A tyrosine on one of the target's helices lay in the midst of this binding site, touched by two helices of a 94-residue minibinder. The target was nucleoside 2-deoxyribosyltransferase from Lachnospiraceae.

Target sequence: MEKCFVIMPFEKNLDEVYHRLIKPTVEKKGYEVKRSDEIYGNQPIIEDITTEIRTANVLIADVTGKNPNVNYELGYAHALGKEVIIITQDINDIPFDYRHRRAIIYKTTDFDWKDKLEKALSRTLDVVMKK

Starting binder: SEEREEREPEVERIGRRFLAVLDRVGRLLERNPDQKALAEEARRIYREFREKMGRFDVDDEEDIRALRRLVRRLVRVQRRLVRADRRRRRRRRQ

Predicted structure:
């Protein structure tokens, strides 16, 4: 089973985006998906963020708000050569080194934002899966 | 280089260094499951790092120094694990 790991801020409005849209969209494509708050359990440190990033087939990074935890986790994934889909609510939040990469921009103030994000993410995942 | 450091904020570089050390620690712990105290210490350091980073004030030099101290603490855990790993390997050859 292909694995998808999601790097994003743990904020209430983004929790809704993850649970109601990102997770269902990714699961519909056949991925096992986790967010970093879903890896804490009874396991030693080795089933932590570094293991999840290293073993993921694809990552989704939401860089909204320039959250430092998201940014350094993204940098670690990049150094490992991982396939990363960048999403954001604000194009200006994309780190400089990633501004020439394709990113999905979504604005929760648009009346059709859920449909737009779902479709963009689905199309991007289709491209990644054919690799 | 100074140009690369301007493009890659100091805090993000520290975080990447921390995760690289954490990855090495994790691999050593997989080979040395008897080192439960060091595993617990590494877990505590990681929680402290993530919490400090999440409340980080980019303009506060004390926050940067605190993050660097956490990296150094994790490097010390790594060094202790390297020594334990060497002792384990010697015992297996005997």

All structures and binding changes came from computational predictions of each variant's interface, and none was measured. Each mutant was built from and compared with the best binder so far, called the parent sequence.

## Mutant 1: position 23

The first substitution was Asp23 to Tyr, in binder helix 1, where the aspartate formed a salt bridge with target Arg54. Its predicted effect on binding was an impairment, and Asp23 stayed. The mutant could not be placed reliably on the target, so the loss of the charge pair was only a plausible cause.

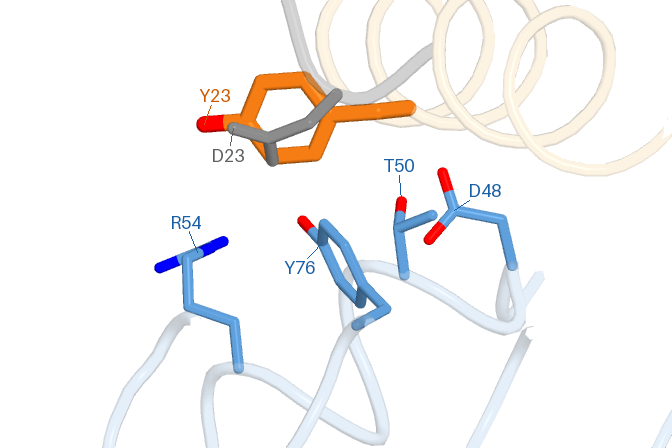
Asp23 to Tyr near target Thr50 and Arg54, with the old side chain gray, the new one orange and target residues blue. Each close-up shows one of several predicted models, with close polar atoms joined by dashes; a bond that most other predictions lack is treated as absent in the text.

## Mutant 2: positions 16, 19, 22 and 43

This mutant combined Arg16 to Lys, Leu19 to Met, Leu22 to Phe and Arg43 to Phe. In helix 1, Arg16 had touched target Gly75 and Tyr76, both leucines had met target Thr50, and Leu19 also reached target Tyr72, Glu73 and Tyr76. Arg43, in helix 2, had rested on target Ile45. Predicted binding worsened, and all four were dropped. No dependable model of the complex emerged, and no single substitution could be blamed.

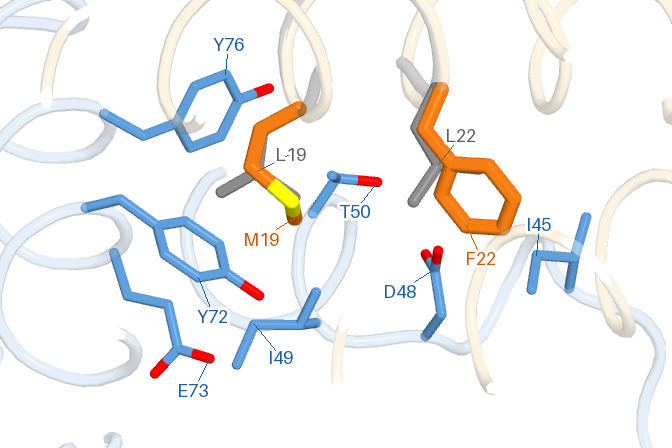
Leu19 to Met and Leu22 to Phe, overlaid on the parent's pose near target Thr50, Tyr72 and Tyr76.

## Mutant 3: position 20

Ala20 to Phe enlarged a helix 1 residue that only grazed target Tyr76. The variant was expected to bind more tightly than the parent sequence, and replaced it. The ring lay against target Tyr76 and Ala79, probably covering nonpolar surface beyond alanine's reach, although helix 2 lost some contacts.

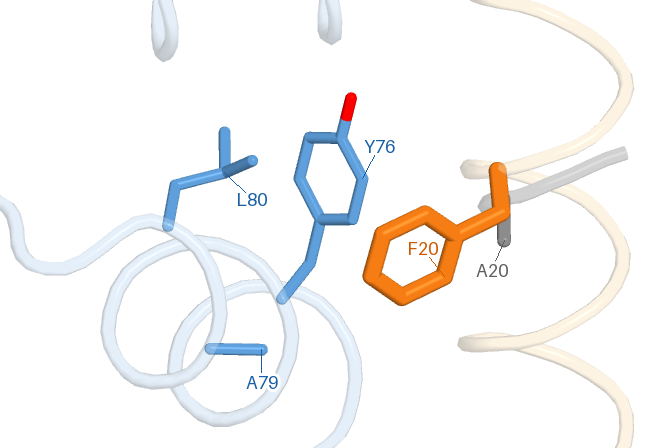
Ala20 to Phe beside target Tyr76, Ala79 and Leu80.

## Mutant 4: positions 9, 25, 30 and 50

Pro9 to Arg, Val25 to Ala and Glu30 to Arg altered helix 1 residues with no lasting target contact, while Arg50 to Lys altered a helix 2 residue that brushed target Phe10 and Ser36. Relative to the parent sequence, the mutant was predicted to bind better, and all four were kept.

Arg30 formed a salt bridge with target Glu47, and Lys50 made a backbone hydrogen bond with target Asn69. Arg9 skimmed target Asp97, and Ala25 stayed out of contact. The credit could not be divided among them.

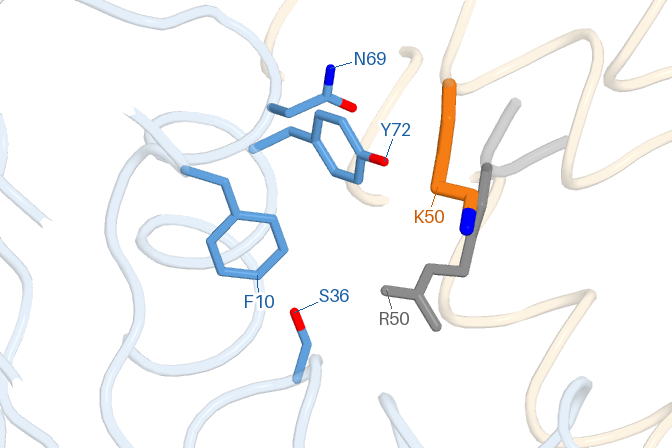
Arg50 to Lys near target Phe10, Ser36 and Asn69.

## Mutant 5: position 30

Arg30 to Asp reversed the charge paired with target Glu47. With it, the modelled binder appeared to hold less tightly, so Arg30 remained. The aspartate touched target Pro44 instead, and its negative charge probably suited the nearby acidic residues poorly.

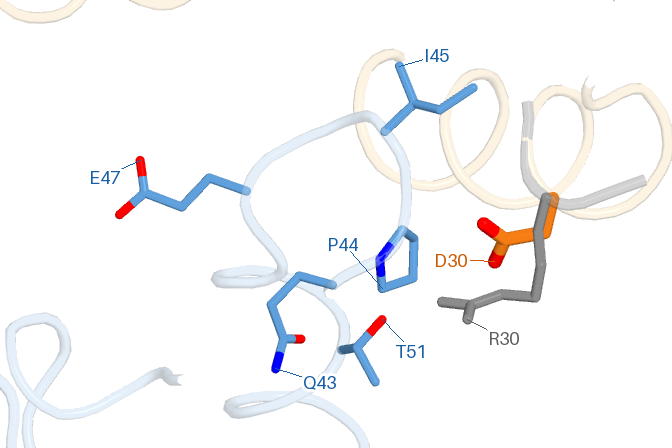
Arg30 to Asp near target Pro44 and Glu47.

## Mutant 6: position 46

Tyr46 to Trp enlarged a helix 2 ring that rested on target Ile46 and Ile49. The prediction was a probable impairment, and the tyrosine stayed. Tryptophan met the same isoleucines, but binder Lys50 lost its hydrogen bond and binder Arg30 approached the like-charged target Arg54. The bulkier ring may have shifted the binder.

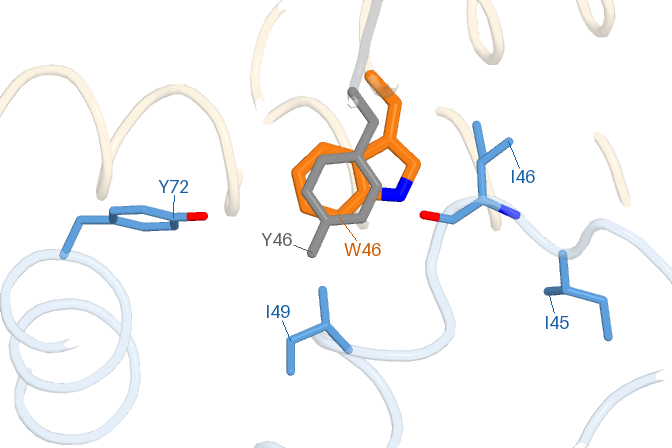
Tyr46 to Trp beside target Ile46 and Ile49.

## Mutant 7: position 22

Leu22 to Phe was next tried alone, with the leucine now lying against target Ile46. The computed verdict was weaker binding, and leucine was retained. Phenylalanine touched the same isoleucine, so the contacts did not explain the loss.

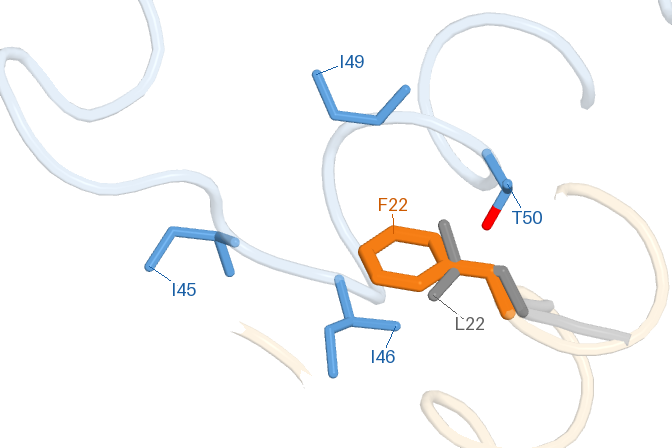
Leu22 to Phe near target Ile46 and Thr50.

## Mutant 8: position 12

Glu12 to Asn shortened and neutralized a helix 1 residue that leaned on target Tyr72. This variant was expected to bind more tightly, and became the parent sequence. Asparagine made only glancing contact with target Asn71 and Tyr72. Removing a charge that was costly to shield from water may have helped, but the contacts gave no clear answer.

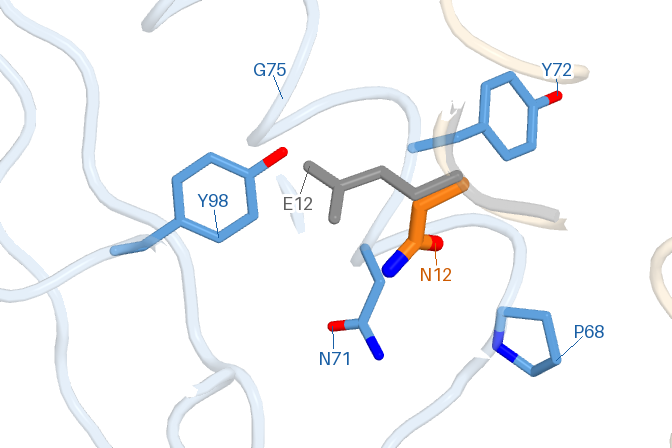
Glu12 to Asn beside target Asn71 and Tyr72.

## Mutant 9: position 50

Lys50 to Val replaced a residue by then in light contact with target Asn69 and Tyr72. Relative to the parent sequence, it was predicted to bind worse and was discarded. Valine touched target Tyr40 and made a backbone hydrogen bond with target Asn69. Neither explained the decline, though valine's branched side chain is generally less suited to a helix.

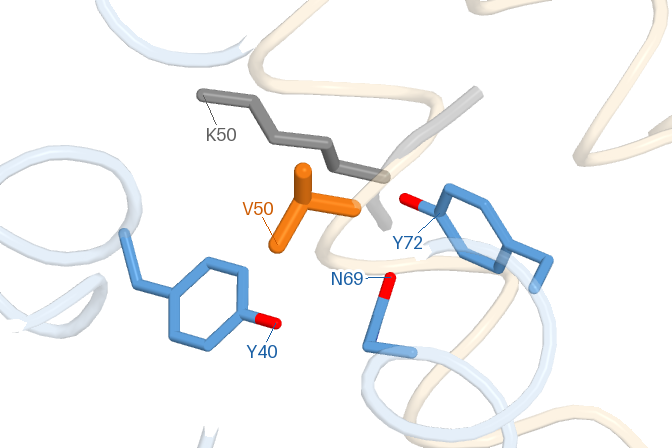
Lys50 to Val near target Tyr40, Asn69 and Tyr72.

## Mutant 10: position 23

Asp23 to Glu lengthened the acid that hydrogen-bonded to target Thr50 and paired with target Arg54. With glutamate, the binder appeared to bind less tightly in the model, so aspartate stayed. The salt bridge survived, but the hydrogen bond vanished, as did the contact between binder Phe56 and target Pro68. Length apparently mattered as well as charge.

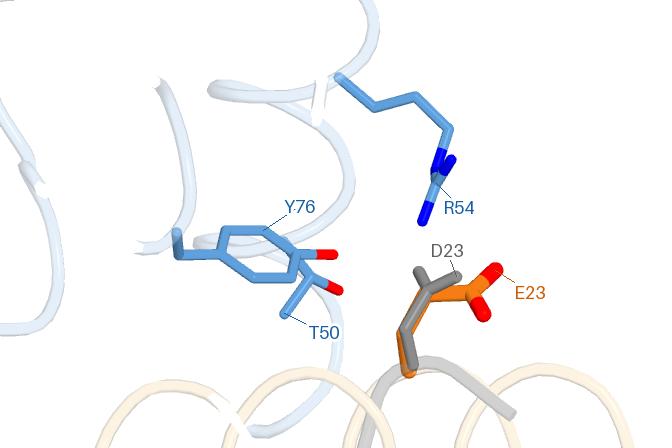
Asp23 to Glu beside target Thr50 and Arg54.

## Mutant 11: position 31

Arg31 to Ala trimmed a helix 1 residue with no persistent target contact. The predicted effect was a wash, and the parent sequence stood. Alanine made no stable contact either, consistent with a position outside the interface.

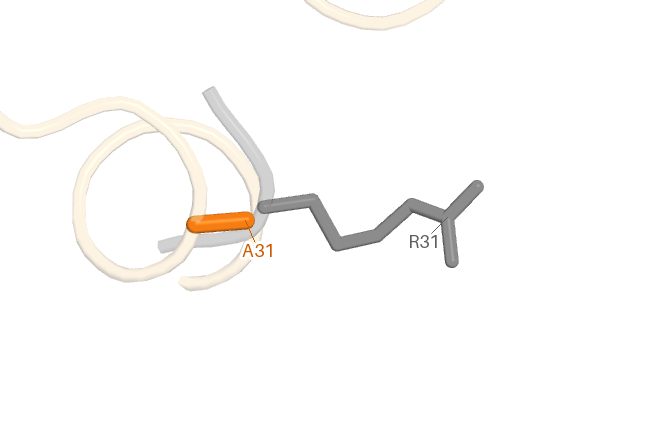
Arg31 to Ala, with no target residue near enough to draw.

## Mutant 12: position 16

Arg16 to Val replaced a long, charged side chain that lay over target Gly75 and Tyr76 and hydrogen-bonded to target Tyr98. Predicted binding improved greatly, and Val16 was carried forward. Valine gave up the hydrogen bond but nestled against target Tyr72, Gly75 and Tyr76. Because glycine has no side chain, it probably left a hollow between the tyrosines that suited a compact, nonpolar group.

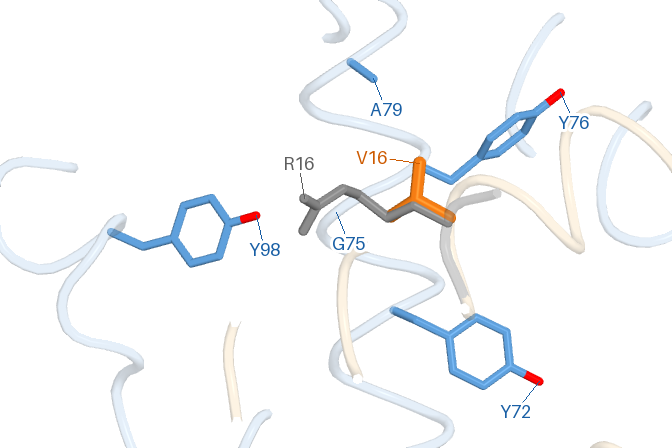
Arg16 to Val near target Tyr72, Gly75, Tyr76 and Tyr98.

## Mutant 13: position 30

Arg30 to Tyr exchanged a residue that now formed salt bridges with target Glu47 and Asp48. The variant was expected to bind about as well as the parent sequence, which was retained. Tyrosine merely brushed target Gln43. The bridges thus seemed dispensable, suggesting that aspartate had suffered mainly from repulsion.

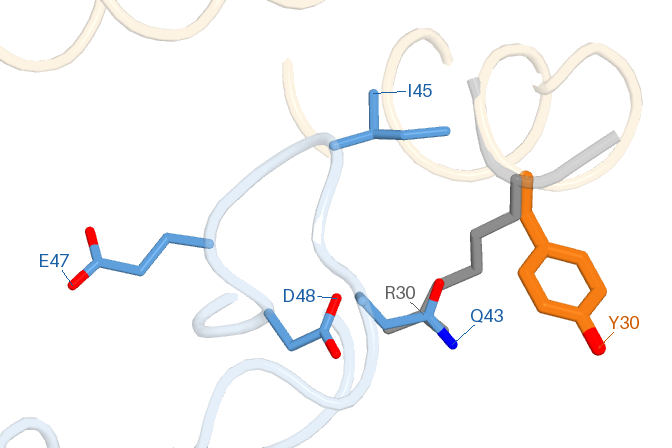
Arg30 to Tyr near target Gln43, Glu47 and Asp48.

## Mutant 14: position 19

Leu19 to Arg changed the residue seated among target Thr50, Tyr72, Glu73 and Tyr76. Relative to the parent sequence, it was predicted to bind far worse and was rejected. Arginine gained a hydrogen bond to target Thr50 and a salt bridge with target Glu73, but binder Val16, Asp23 and Arg27 all lost contacts. The new polar bonds probably could not repay the cost of burying a large, charged group.

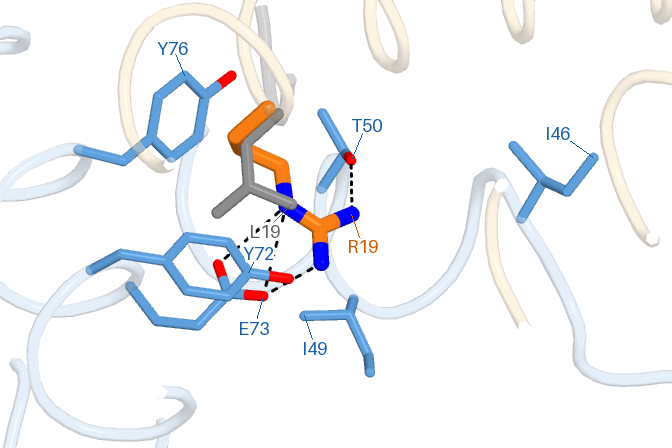
Leu19 to Arg among target Thr50, Tyr72, Glu73 and Tyr76.

## Mutant 15: position 46

Tyr46 to Phe removed the hydroxyl from a ring resting on target Ile49. With phenylalanine, the modelled binder appeared to hold about as tightly, and Tyr46 was left in place. The new ring touched target Ile46 and Ile49, suggesting that ring size mattered more than the hydroxyl.

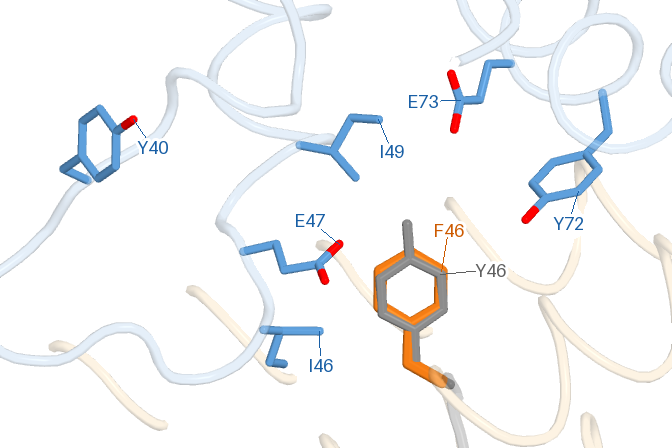
Tyr46 to Phe beside target Ile46 and Ile49.

## Mutant 16: positions 16, 22, 29 and 43

This mutant combined Val16 to Asn, Leu22 to Val, Leu29 to Arg and Arg43 to Gln. Val16 had sat against target Tyr72, Gly75 and Tyr76, both leucines had touched target Ile46, and Arg43 had grazed target Pro44 and Ile46. The predicted result was a severe impairment, and none was kept.

Asn16 hydrogen-bonded to the backbone of target Tyr76 but lost target Tyr72, and binder Asn12 lost its contacts. Val22 added target Thr50, Arg29 paired with target Glu47, and Gln43 bonded to the target backbone at Pro44 and Ile46. Trading nonpolar packing for polar bonds may have hurt, though no substitution was isolated.

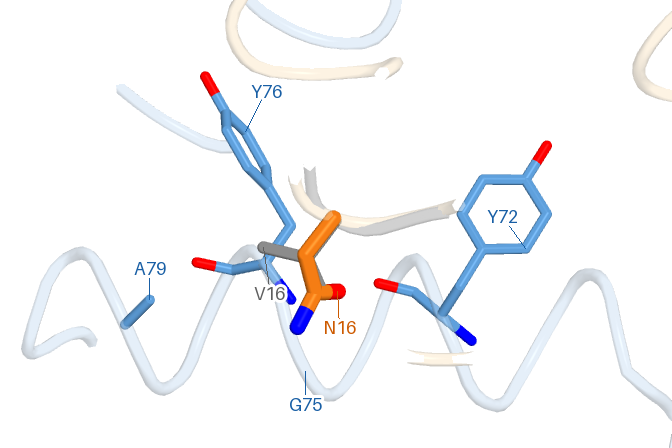
Val16 to Asn near target Tyr72, Gly75 and Tyr76.

## What the predictions favored

The best design was mutant 12, predicted to bind far better than the start. It carried Pro9 to Arg, Glu12 to Asn, Arg16 to Val, Ala20 to Phe, Val25 to Ala, Glu30 to Arg and Arg50 to Lys.

Final binder: SEEREEREREVNRIGVRFLFVLDRAGRLLRRNPDQKALAEEARRIYREFKEKMGRFDVDDEEDIRALRRLVRRLVRVQRRLVRADRRRRRRRRQ

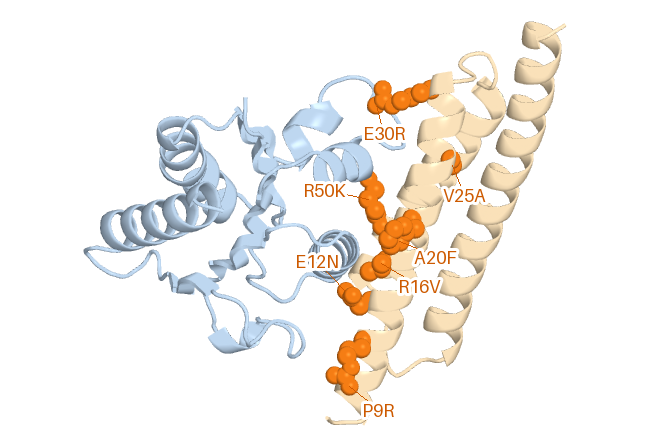
The final complex, with the target pale blue, the binder pale orange and side chains that differ from the start as orange spheres.

The predictions favored a nonpolar face on binder helix 1 against the target surface around Tyr72 and Tyr76: compact valine at 16, leucine at 19 and phenylalanine at 20. On either side they favored short polar residues, with Asn12 bonding to the backbone of target Asn71 in the final model and Asp23 engaging target Thr50 and Arg54. Binder position 46 accepted tyrosine or phenylalanine, and position 30 arginine or tyrosine.

They disfavored arginine at binder positions 16 and 19, even when it made polar bonds, along with aspartate at 30, valine at 50 and larger side chains at 22, 23 and 46.